# Reading an antibody interface with a DUF4123 protein

The starting design is an antibody Fv that sits against helices and neighbouring loops of its target, a DUF4123 domain-containing protein from Xanthomonadaceae. Every structure and effect described here is predicted by computer, not measured.

Target: MHRYVLVDCAVRRDAANTLRFYAEDLPHRSLFLGRPEQAHADAGPWLVQVDTTTTLHGWLNALDGTCVPCVSYLASPLAFEPVFAHLQSMLAMALPDGSSALLRFYDPRVMQRLRHVLSAAQLDGLTSPFTEWHTCLGRLTNAH

Starting design: VH: QITLKESGPTLVKPTQTLTLTCTFSGFSRDTINILDSWIRQPPGKALEWLASILSGVQKHYNPSLKSRLTVTKDTSKNQVVLTMTNMDPVDTATYYCARKKGRKPTYWGQGTLVTVSS VL: DIQMTQSPSSLSTSVGDRVTITCRASQDIYGGLAWYQQKPGKAPKLLIYDVTKLNSGVASRFSGSGSGTDFTFTISSLQPEDVATYFCQQEFNFRLTFGQGTKLEIK

Structure prediction before any mutation:
Amino acid sequence: MHRYVLVDCAVRRDAANTLRFYAEDLPHRSLFLGRPEQAHADAGPWLVQVDTTTTLHGWLNALDGTCVPCVSYLASPLAFEPVFAHLQSMLAMALPDGSSALLRFYDPRVMQRLRHVLSAAQLDGLTSPFTEWHTCLGRLTNAH
Amino acid sequence: QITLKESGPTLVKPTQTLTLTCTFSGFSRDTINILDSWIRQPPGKALEWLASILSGVQKHYNPSLKSRLTVTKDTSKNQVVLTMTNMDPVDTATYYCARKKGRKPTYWGQGTLVTVSS
Amino acid sequence: DIQMTQSPSSLSTSVGDRVTITCRASQDIYGGLAWYQQKPGKAPKLLIYDVTKLNSGVASRFSGSGSGTDFTFTISSLQPEDVATYFCQQEFNFRLTFGQGTKLEIK
């Protein structure tokens, strides 16, 4: 079982620089890399593999508690690359009204609202690789 | 061979501005995940952190000295520069630079003694 | 700012004795703690980082332990060359802070 954090680095100008420093020896990557949003990759969502508690957790706790929730804690049996590919593939999703949008599941406030907007199949598709998905706003545990 | 070397004046008069340069040899000129710090030690006293610069851009200052300090990174010369204004005899100390890459061990320079007197 | 409180301020003991120095942080530092040795006229020498990790070339008689806010530095058997001042230092954030130091002497 592997543990991950998904960090919305839009919440603070220097967040990506700080994240790279604390995660230097951990697998980490922006979900916007290689996508149309790549010019804003530093201010996007970042995935970090965090199998043990480190100084990164202390910084994340401080960041998440300041002004805007920005950290999601995930658990999965999958390794970093499959988790990254899955989350990256979910950034653009067709909505029930037929439109297509950037699905901002990496923002804890948006993720809380998505449970009321997405179909059961869409929500399951987003969350099925994970045995845990939790933020300071609550747990979003996959039932399966 | 990895080295850090502090350079600048060893004698400064009260009210003058001190400029110290730390030159890095044997390091990559890349600034990613690099925390460069300035620390001083008055004779016989504890170490006091002055300033740090993360990845060449993100600056942090000791709050009690913030109005007097500026830290900058010159990536082309692989140097970090500290400026401290309005020097006073109480600022007499050995000044060190230090470098840490991510969670790896910190490297220290040998230090340079700066004496502030009339 | 994170304050580091170190105890004792000085210690005099015999060759072969076990030495213990403690350091307390004013808040949780998530294992971002280092221990330094400093001899007169020299730059600080890093002994231990990340609470327990020995730096390259450091003798195995030096060790560190602790978590949260409370940390301990130990010399299992004091040697004559260990006469120095020892500092703890937090590396949790980019605003580094140091303990006031412990001067270690041999009786």
């Amino acid at each position: 079982m592997h543990r991950y954090v998904l960090v919305d680095c839009a919440v603070r100008r220097d967040a990506a620089n700080t994240l790279r420093f604390y995660a230097e020896d951990l697998p980490h990557r922006s979900l916007f890399l290689g996508r149309p949003e790549q010019a804003h990759a530093d201010a996007g969502p970042w995935l970090v593999q965090v199998d043990t508690t480190t100084t990164l957790h202390g910084w994340l706790n401080a960041l998440d508690g300041t002004c805007v929730p920005c950290v999601s804690y995930l658990a999965s049996p999958l390794a970093f690359e499959p988790v990254f590919a899955h989350l990256q593939s979910m950034l653009a999703m067709a909505l029930p009204d037929g439109s297509s949008a950037l699905l901002r599941f990496y923002d804890p406030r948006v993720m809380q609202r998505l449970r009321h907007v997405l179909s059961a199949a869409q929500l399951d598709g987003l969350t099925s690789p994970f045995t845990e998905w939790h933020t300071c706003l609550g747990r979003l545990t996959n039932a399966h | 061979q990895i080295t850090l070397k502090e350079s600048g004046p060893t004698l400064v008069k009260p009210t003058q501005t001190l400029t110290l340069t730390c030159t890095f040899s044997g390091f990559s000129r890349d600034t990613i995940n690099i925390l460069d710090s300035w620390i001083r030690q008055p004779p016989g006293k504890a170490l006091e952190w002055l300033a740090s610069i993360l990845s060449g851009v993100q600056k942090h200052y000791n709050p009690s000295l913030k109005s007097r300090l500026t830290v900058t990174k010159d990536t082309s010369k692989n140097q970090v520069v500290l400026t401290m204004t309005n020097m006073d005899p109480v600022d007499t100390a050995t000044y060190y630079c230090a470098r840490k890459k991510g969670r790896k061990p910190t490297y220290w320079g040998q230090g340079t003694l700066v004496t502030v007197s009339s | 700012d994170i304050q580091m409180t170190q105890s004792p301020s000085s210690l005099s003991t015999s060759v072969g004795d076990r030495v213990t120095i403690t350091c307390r942080a004013s808040q949780d530092i998530y294992g971002g703690l280092a221990w330094y040795q400093q001899k007169p006229g020299k730059a600080p020498k890093l002994l231990i980082y990340d609470v327990t990790k020995l730096n390259s070339g450091v003798a195995s008689r030096f060790s560190g332990s602790g978590s949260g806010t409370d940390f301990t530095f130990t010399i299992s058997s004091l040697q004559p060359e260990d006469v120095a001042t020892y500092f703890c230092q937090q590396e949790f954030n980019f605003r580094l802070t140091f303990g006031q130091g412990t001067k270690l002497e041999i009786k």

Binder residues carry H: for the heavy chain or L: for the light chain, and target residues have no prefix. Numbering runs sequentially along each chain, without an antibody numbering scheme.

The target's F21 is surrounded by H:N33, H:L35, H:L54, H:K100 and L:F94, which also touches T18 and Y22. L:Y30 and L:F92 cover the helix around G58, while H:R103 and H:K104 form salt bridges with D25 and E24, respectively. Each mutant is compared with its parent, the best design so far, and its mutations carry forward only where stated.

## H:L54N

Would H:L54N outcompete the parent for the target? No, it is predicted to lose. The leucine rests against F21, and polar asparagine is probably a poorer partner for that ring. The mutant has no reliable pose to confirm this.

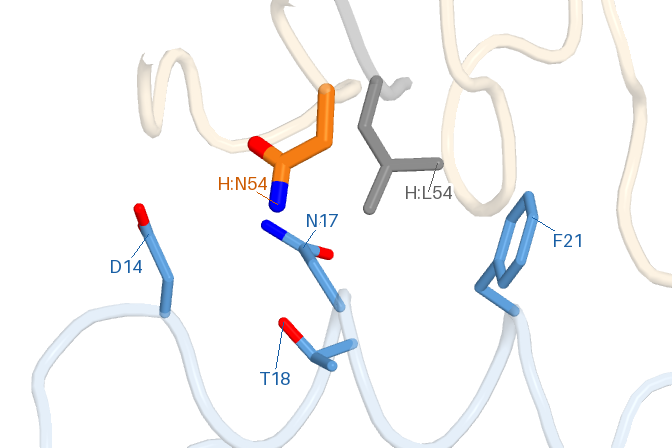
H:L54N near target D14, N17, T18 and F21, with the old side chain gray, the new one orange and target residues blue. Only one of the repeated predictions is pictured each time, with dashes for its possible hydrogen bonds; a bond that most other predictions lack is treated as absent in the text.

## H:L54W/H:G102V

Does H:L54W/H:G102V weaken or strengthen binding? It weakens predicted binding greatly. Tryptophan may crowd the leucine's place beside F21, and valine adds bulk where glycine grazes F21 and E24. The pose is uncertain, and either mutation could be responsible.

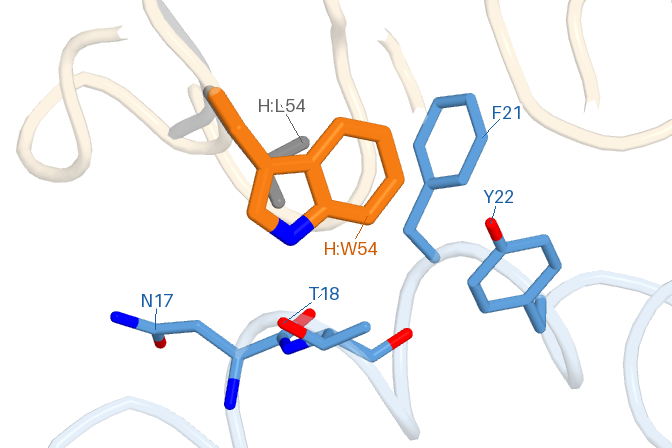
H:L54W overlaid on the parent's pose, with target N17, T18, F21 and Y22.

## H:L35V/H:K100Y/L:G32L

If we swap in H:L35V/H:K100Y/L:G32L, does the binder hold on any differently? Not really; its modelled hold is much the same. H:V35 still touches F21, H:Y100 loses steady contact, and L:L32 reaches Y22 and T55. That gain may offset the losses, which include H:K104's salt bridge.

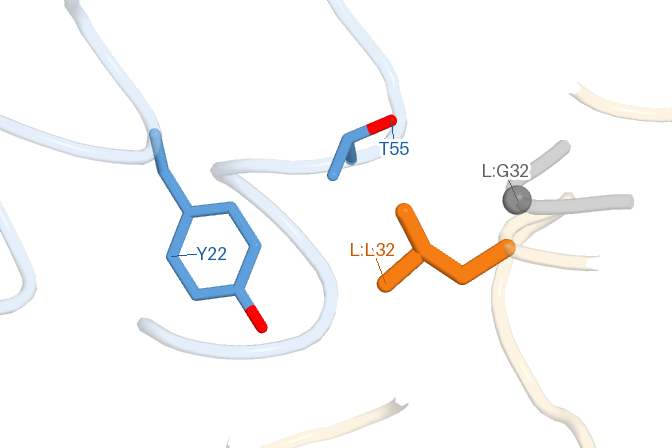
L:G32L beside target Y22 and T55.

## H:N33D/H:L54W

How does H:N33D/H:L54W compare with the parent? It is predicted to underperform badly. H:N33 hydrogen-bonds to the backbone of R20 and F21 and lies against E24, which could repel an aspartate. The bulky tryptophan is again a suspect, but there is no dependable pose to inspect.

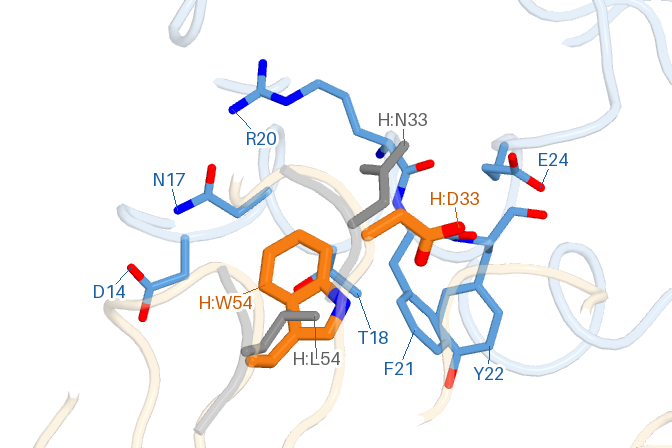
H:N33D/H:L54W overlaid on the parent's pose, with target residues including R20, F21 and E24.

## H:Q58N/L:F94L

How does H:Q58N/L:F94L change binding? It boosts predicted binding greatly, and this mutant becomes the parent. The shorter H:N58 keeps glutamine's hydrogen bond to T18 and adds one to D14, which H:S55 now bonds to as well. L:L94 gives up T18 but stays against F21 and Y22. The richer polar network may explain the gain, though neither mutation is tested alone.

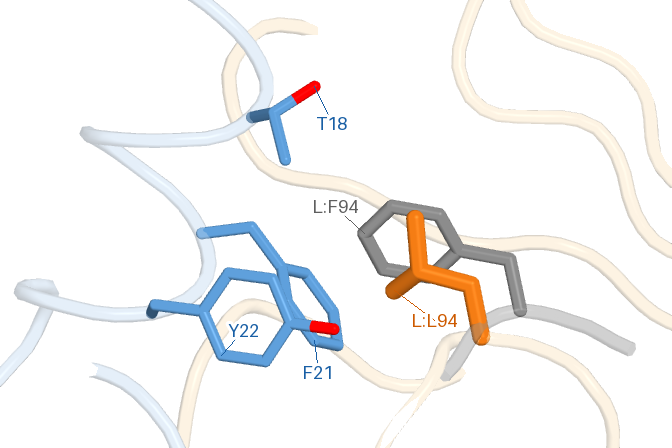
L:F94L beside target T18, F21 and Y22.

## H:K100I/H:R103N

Would H:K100I/H:R103N outcompete its parent? No, it is expected to lose. Isoleucine preserves the F21 contact, but H:N103 trades the D25 salt bridge for hydrogen bonds to T55 and the Y22 backbone. H:K104's bridge also disappears, so removing both positive charges may suit this acidic patch poorly.

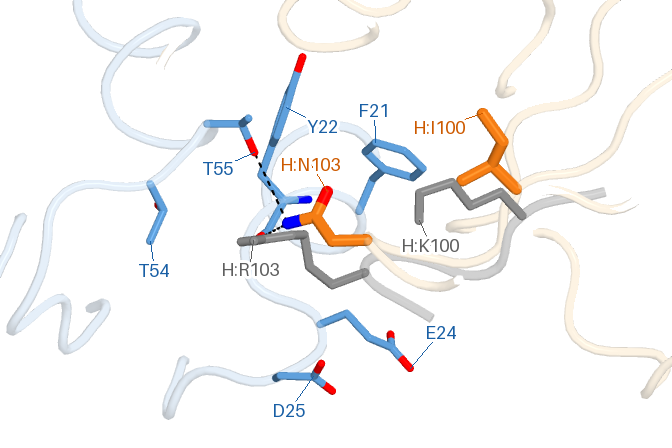
H:K100I/H:R103N among target F21, Y22, E24, D25, T54 and T55.

## L:L94I

Does L:L94I weaken or strengthen binding? It weakens it sharply in the prediction. Leucine nestles against F21 and Y22, whereas isoleucine only brushes Y22. The two are the same size, so branching next to the backbone probably spoils the fit.

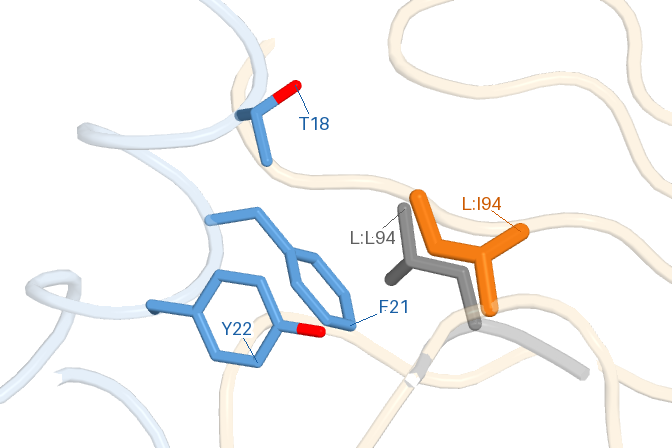
L:L94I beside target T18, F21 and Y22.

## H:R103S

With H:R103S, does the binder hold on any differently? Not really; predicted binding is about as before. Serine loses the D25 salt bridge but hydrogen-bonds to E24 and D25, suggesting that a small polar group can stand in for this charge.

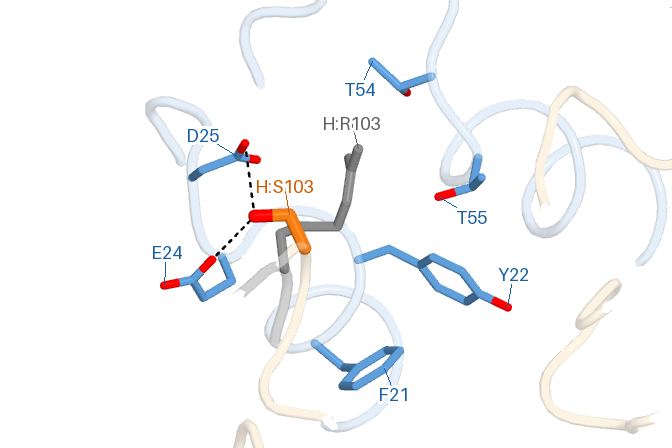
H:R103S with target residues including E24 and D25.

## H:K104H/H:P105R

How does H:K104H/H:P105R measure up? It is expected to underperform the parent. Lysine's salt bridge with E24 gives way to a glancing histidine contact, and H:R105 hardly reaches E24. Losing proline, which has no steady target contact, may also alter the loop's shape.

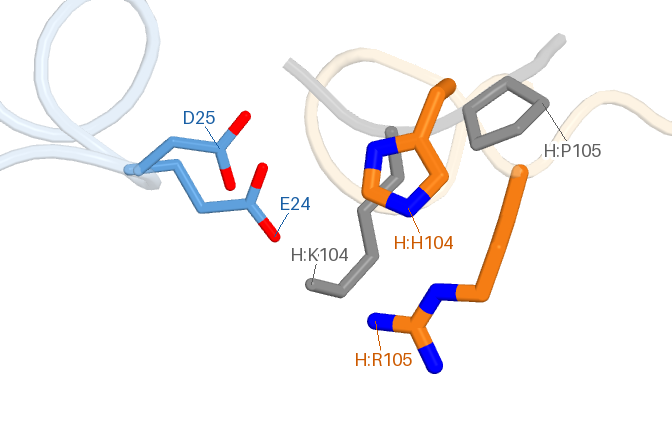
H:K104H/H:P105R near target E24 and D25.

## H:N33A

What does H:N33A do to binding? It boosts computed binding and is carried forward. Alanine stays against R20 and F21, and its backbone gains a hydrogen bond to N17. A smaller side chain may let the loop settle more comfortably on the helix.

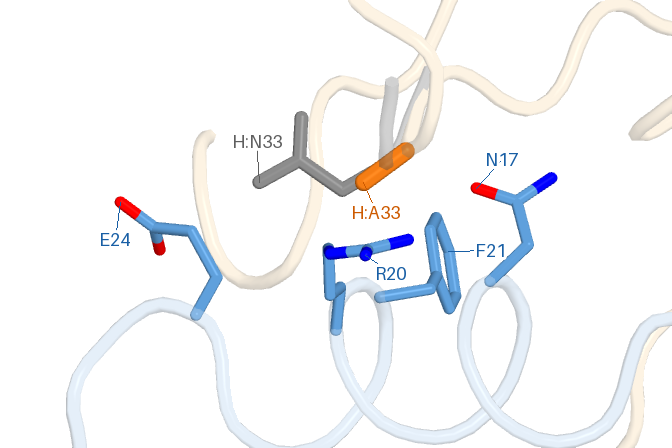
H:N33A beside target N17, R20, F21 and E24.

## H:A33V/H:N58R

Would H:A33V/H:N58R beat the parent to the target? No, the prediction has it losing. Valine still touches R20 and F21 but lacks the backbone bond to N17. Arginine exchanges the D14 and T18 hydrogen bonds for one to the R13 backbone, and comes close to positively charged R12. Either bulk or repulsion could be the cost.

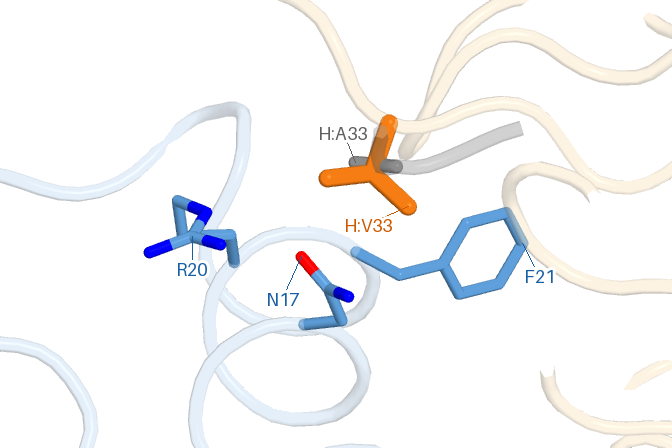
H:A33V beside target N17, R20 and F21.

## L:F92N/L:N93L/L:L94F

Does L:F92N/L:N93L/L:L94F weaken or strengthen binding? It strengthens modelled binding, giving a new parent. L:N92 largely withdraws from Y22 and G58. L:L93, replacing an asparagine that only skimmed Y22, bonds to it through the backbone and lies against W59 and A62. L:F94 regains T18, and L:K53 forms a salt bridge with D25. Moving the hydrophobic side chain along the loop may help, but the credit belongs to the set.

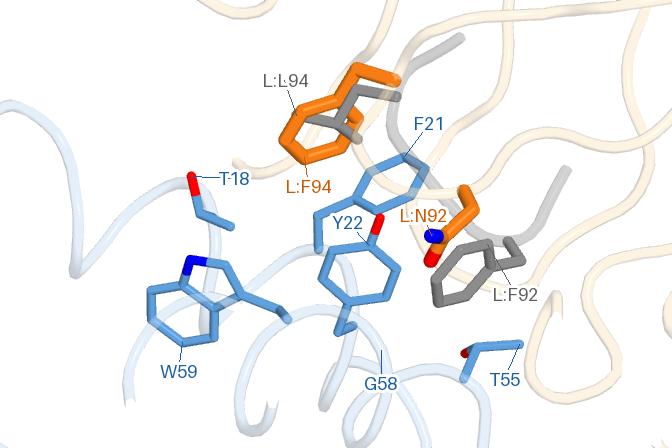
L:F92N/L:L94F with target T18, F21, Y22, T55, G58 and W59.

## L:F94Y

If we swap in L:F94Y, does the hold change? Yes, it is predicted to loosen. Tyrosine gains hydrogen bonds to T18 and, through its backbone, Y22, but no longer presses on F21. Nonpolar contact with that ring seems to be worth more.

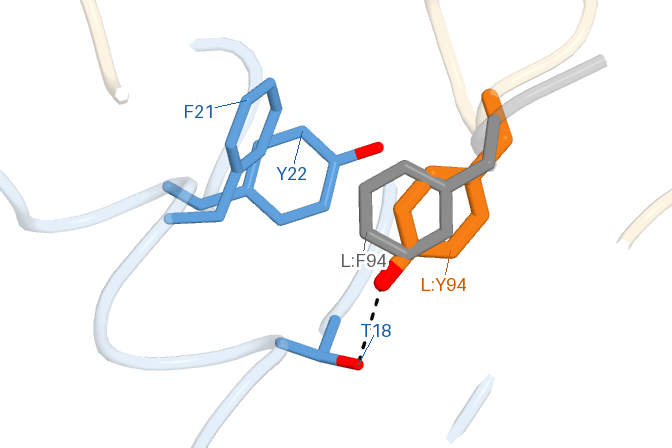
L:F94Y beside target T18, F21 and Y22.

## H:S55N/H:K101H

How does H:S55N/H:K101H fare against the parent? It is predicted to fall short. H:N55 bonds to N17 in place of serine's partner D14, while H:H101, like the lysine, scarcely meets E24. H:A33 also loses R20 and F21, suggesting that the heavy chain sits less snugly.

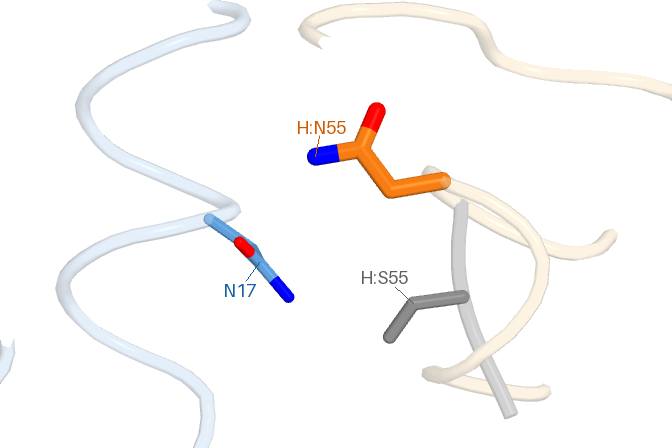
H:S55N beside target N17, with the parent overlaid on the mutant's pose.

## H:L54S/L:Y30Q

How does H:L54S/L:Y30Q change binding? It erodes predicted binding severely. Serine abandons leucine's contacts with N17 and F21. Glutamine retains only G58, where tyrosine also engaged T55, H57 and N61. Both chains lose packing, so both mutations may contribute.

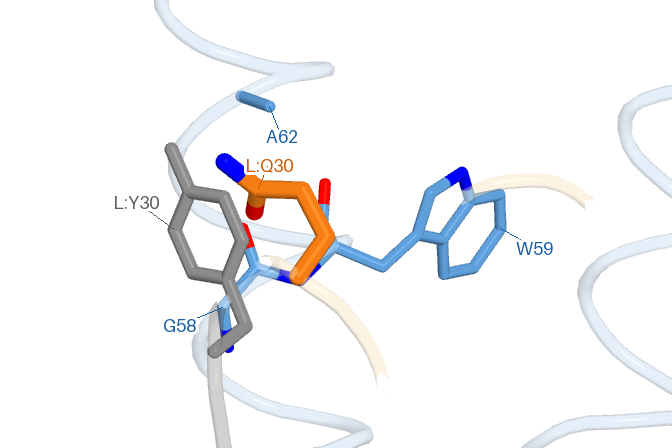
L:Y30Q near target G58, W59 and A62, with the parent overlaid on the mutant's pose.

## H:K101R

Would H:K101R outcompete the parent? Plausibly not; they are predicted to be evenly matched. Both side chains are positive and only graze E24, so the interface has little reason to change.

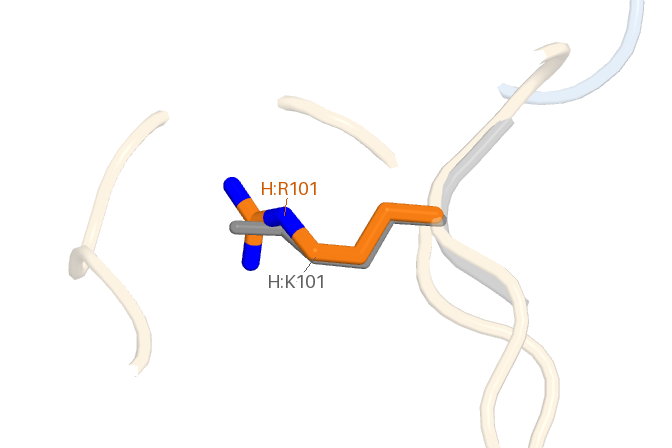
H:K101R, with no target residue close enough to draw.

## H:N58D

Does H:N58D weaken or strengthen binding? Neither; computed binding is roughly steady. Aspartate loses the hydrogen bonds to D14 and T18 and puts a negative charge beside acidic D14. These contacts do not explain the tolerance, and they caution against treating those bonds as essential.

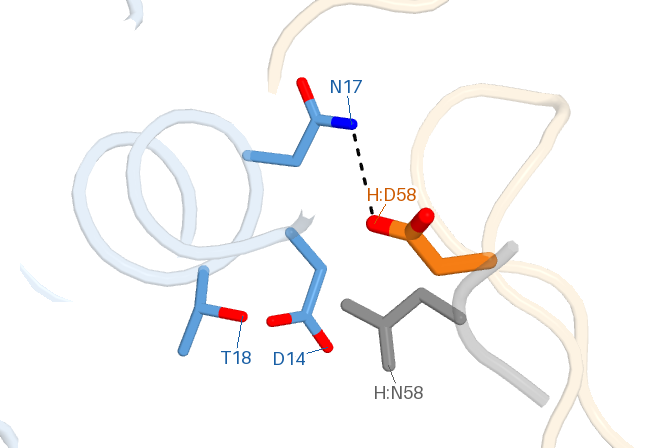
H:N58D near target D14, N17 and T18.

## The resulting design

The best design is the L:F92N/L:N93L/L:L94F mutant, which is predicted to bind far better than the start and has a confidently modelled interface. Because L:F94 is restored, its net mutations are H:N33A/H:Q58N/L:F92N/L:N93L.

Final design: VH: QITLKESGPTLVKPTQTLTLTCTFSGFSRDTIAILDSWIRQPPGKALEWLASILSGVNKHYNPSLKSRLTVTKDTSKNQVVLTMTNMDPVDTATYYCARKKGRKPTYWGQGTLVTVSS VL: DIQMTQSPSSLSTSVGDRVTITCRASQDIYGGLAWYQQKPGKAPKLLIYDVTKLNSGVASRFSGSGSGTDFTFTISSLQPEDVATYFCQQENLFRLTFGQGTKLEIK

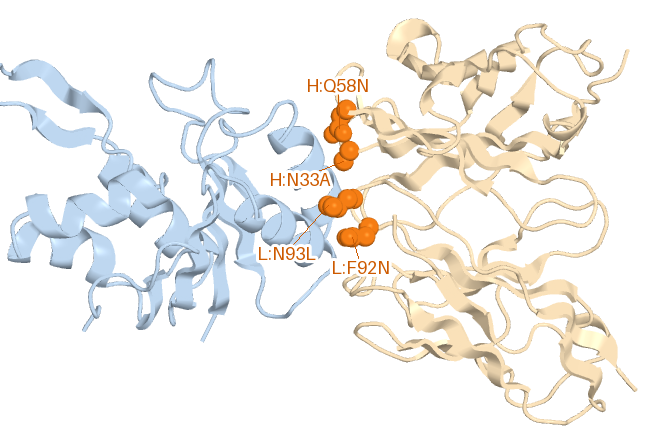
The final complex, with the target pale blue, the binder pale orange and side chains that differ from the start as orange spheres.

## What this target wants from a binder

The predictions favor well-fitted nonpolar side chains around F21 and Y22: a small alanine at H:33, leucine at H:54, and phenylalanine or leucine at L:94, each seen to work with different neighbours. On the helix from T55 to A62, the favored arrangement combines aromatic L:Y30 with hydrophobic L:L93.

At the edges, they favor short polar residues at H:55 and H:58 near D14 and T18, and some positive charge, such as H:K104 and L:K53, facing E24 and D25. Individual polar contacts look negotiable, since serine is tolerated at H:103 and aspartate at H:58.

The clearest things to avoid are isoleucine or tyrosine at L:94 and asparagine at H:54. Combined mutations also argue, less directly, against tryptophan or serine at H:54, arginine at H:58, glutamine at L:30, and stripping several positive charges from the heavy-chain loop that faces the acidic patch.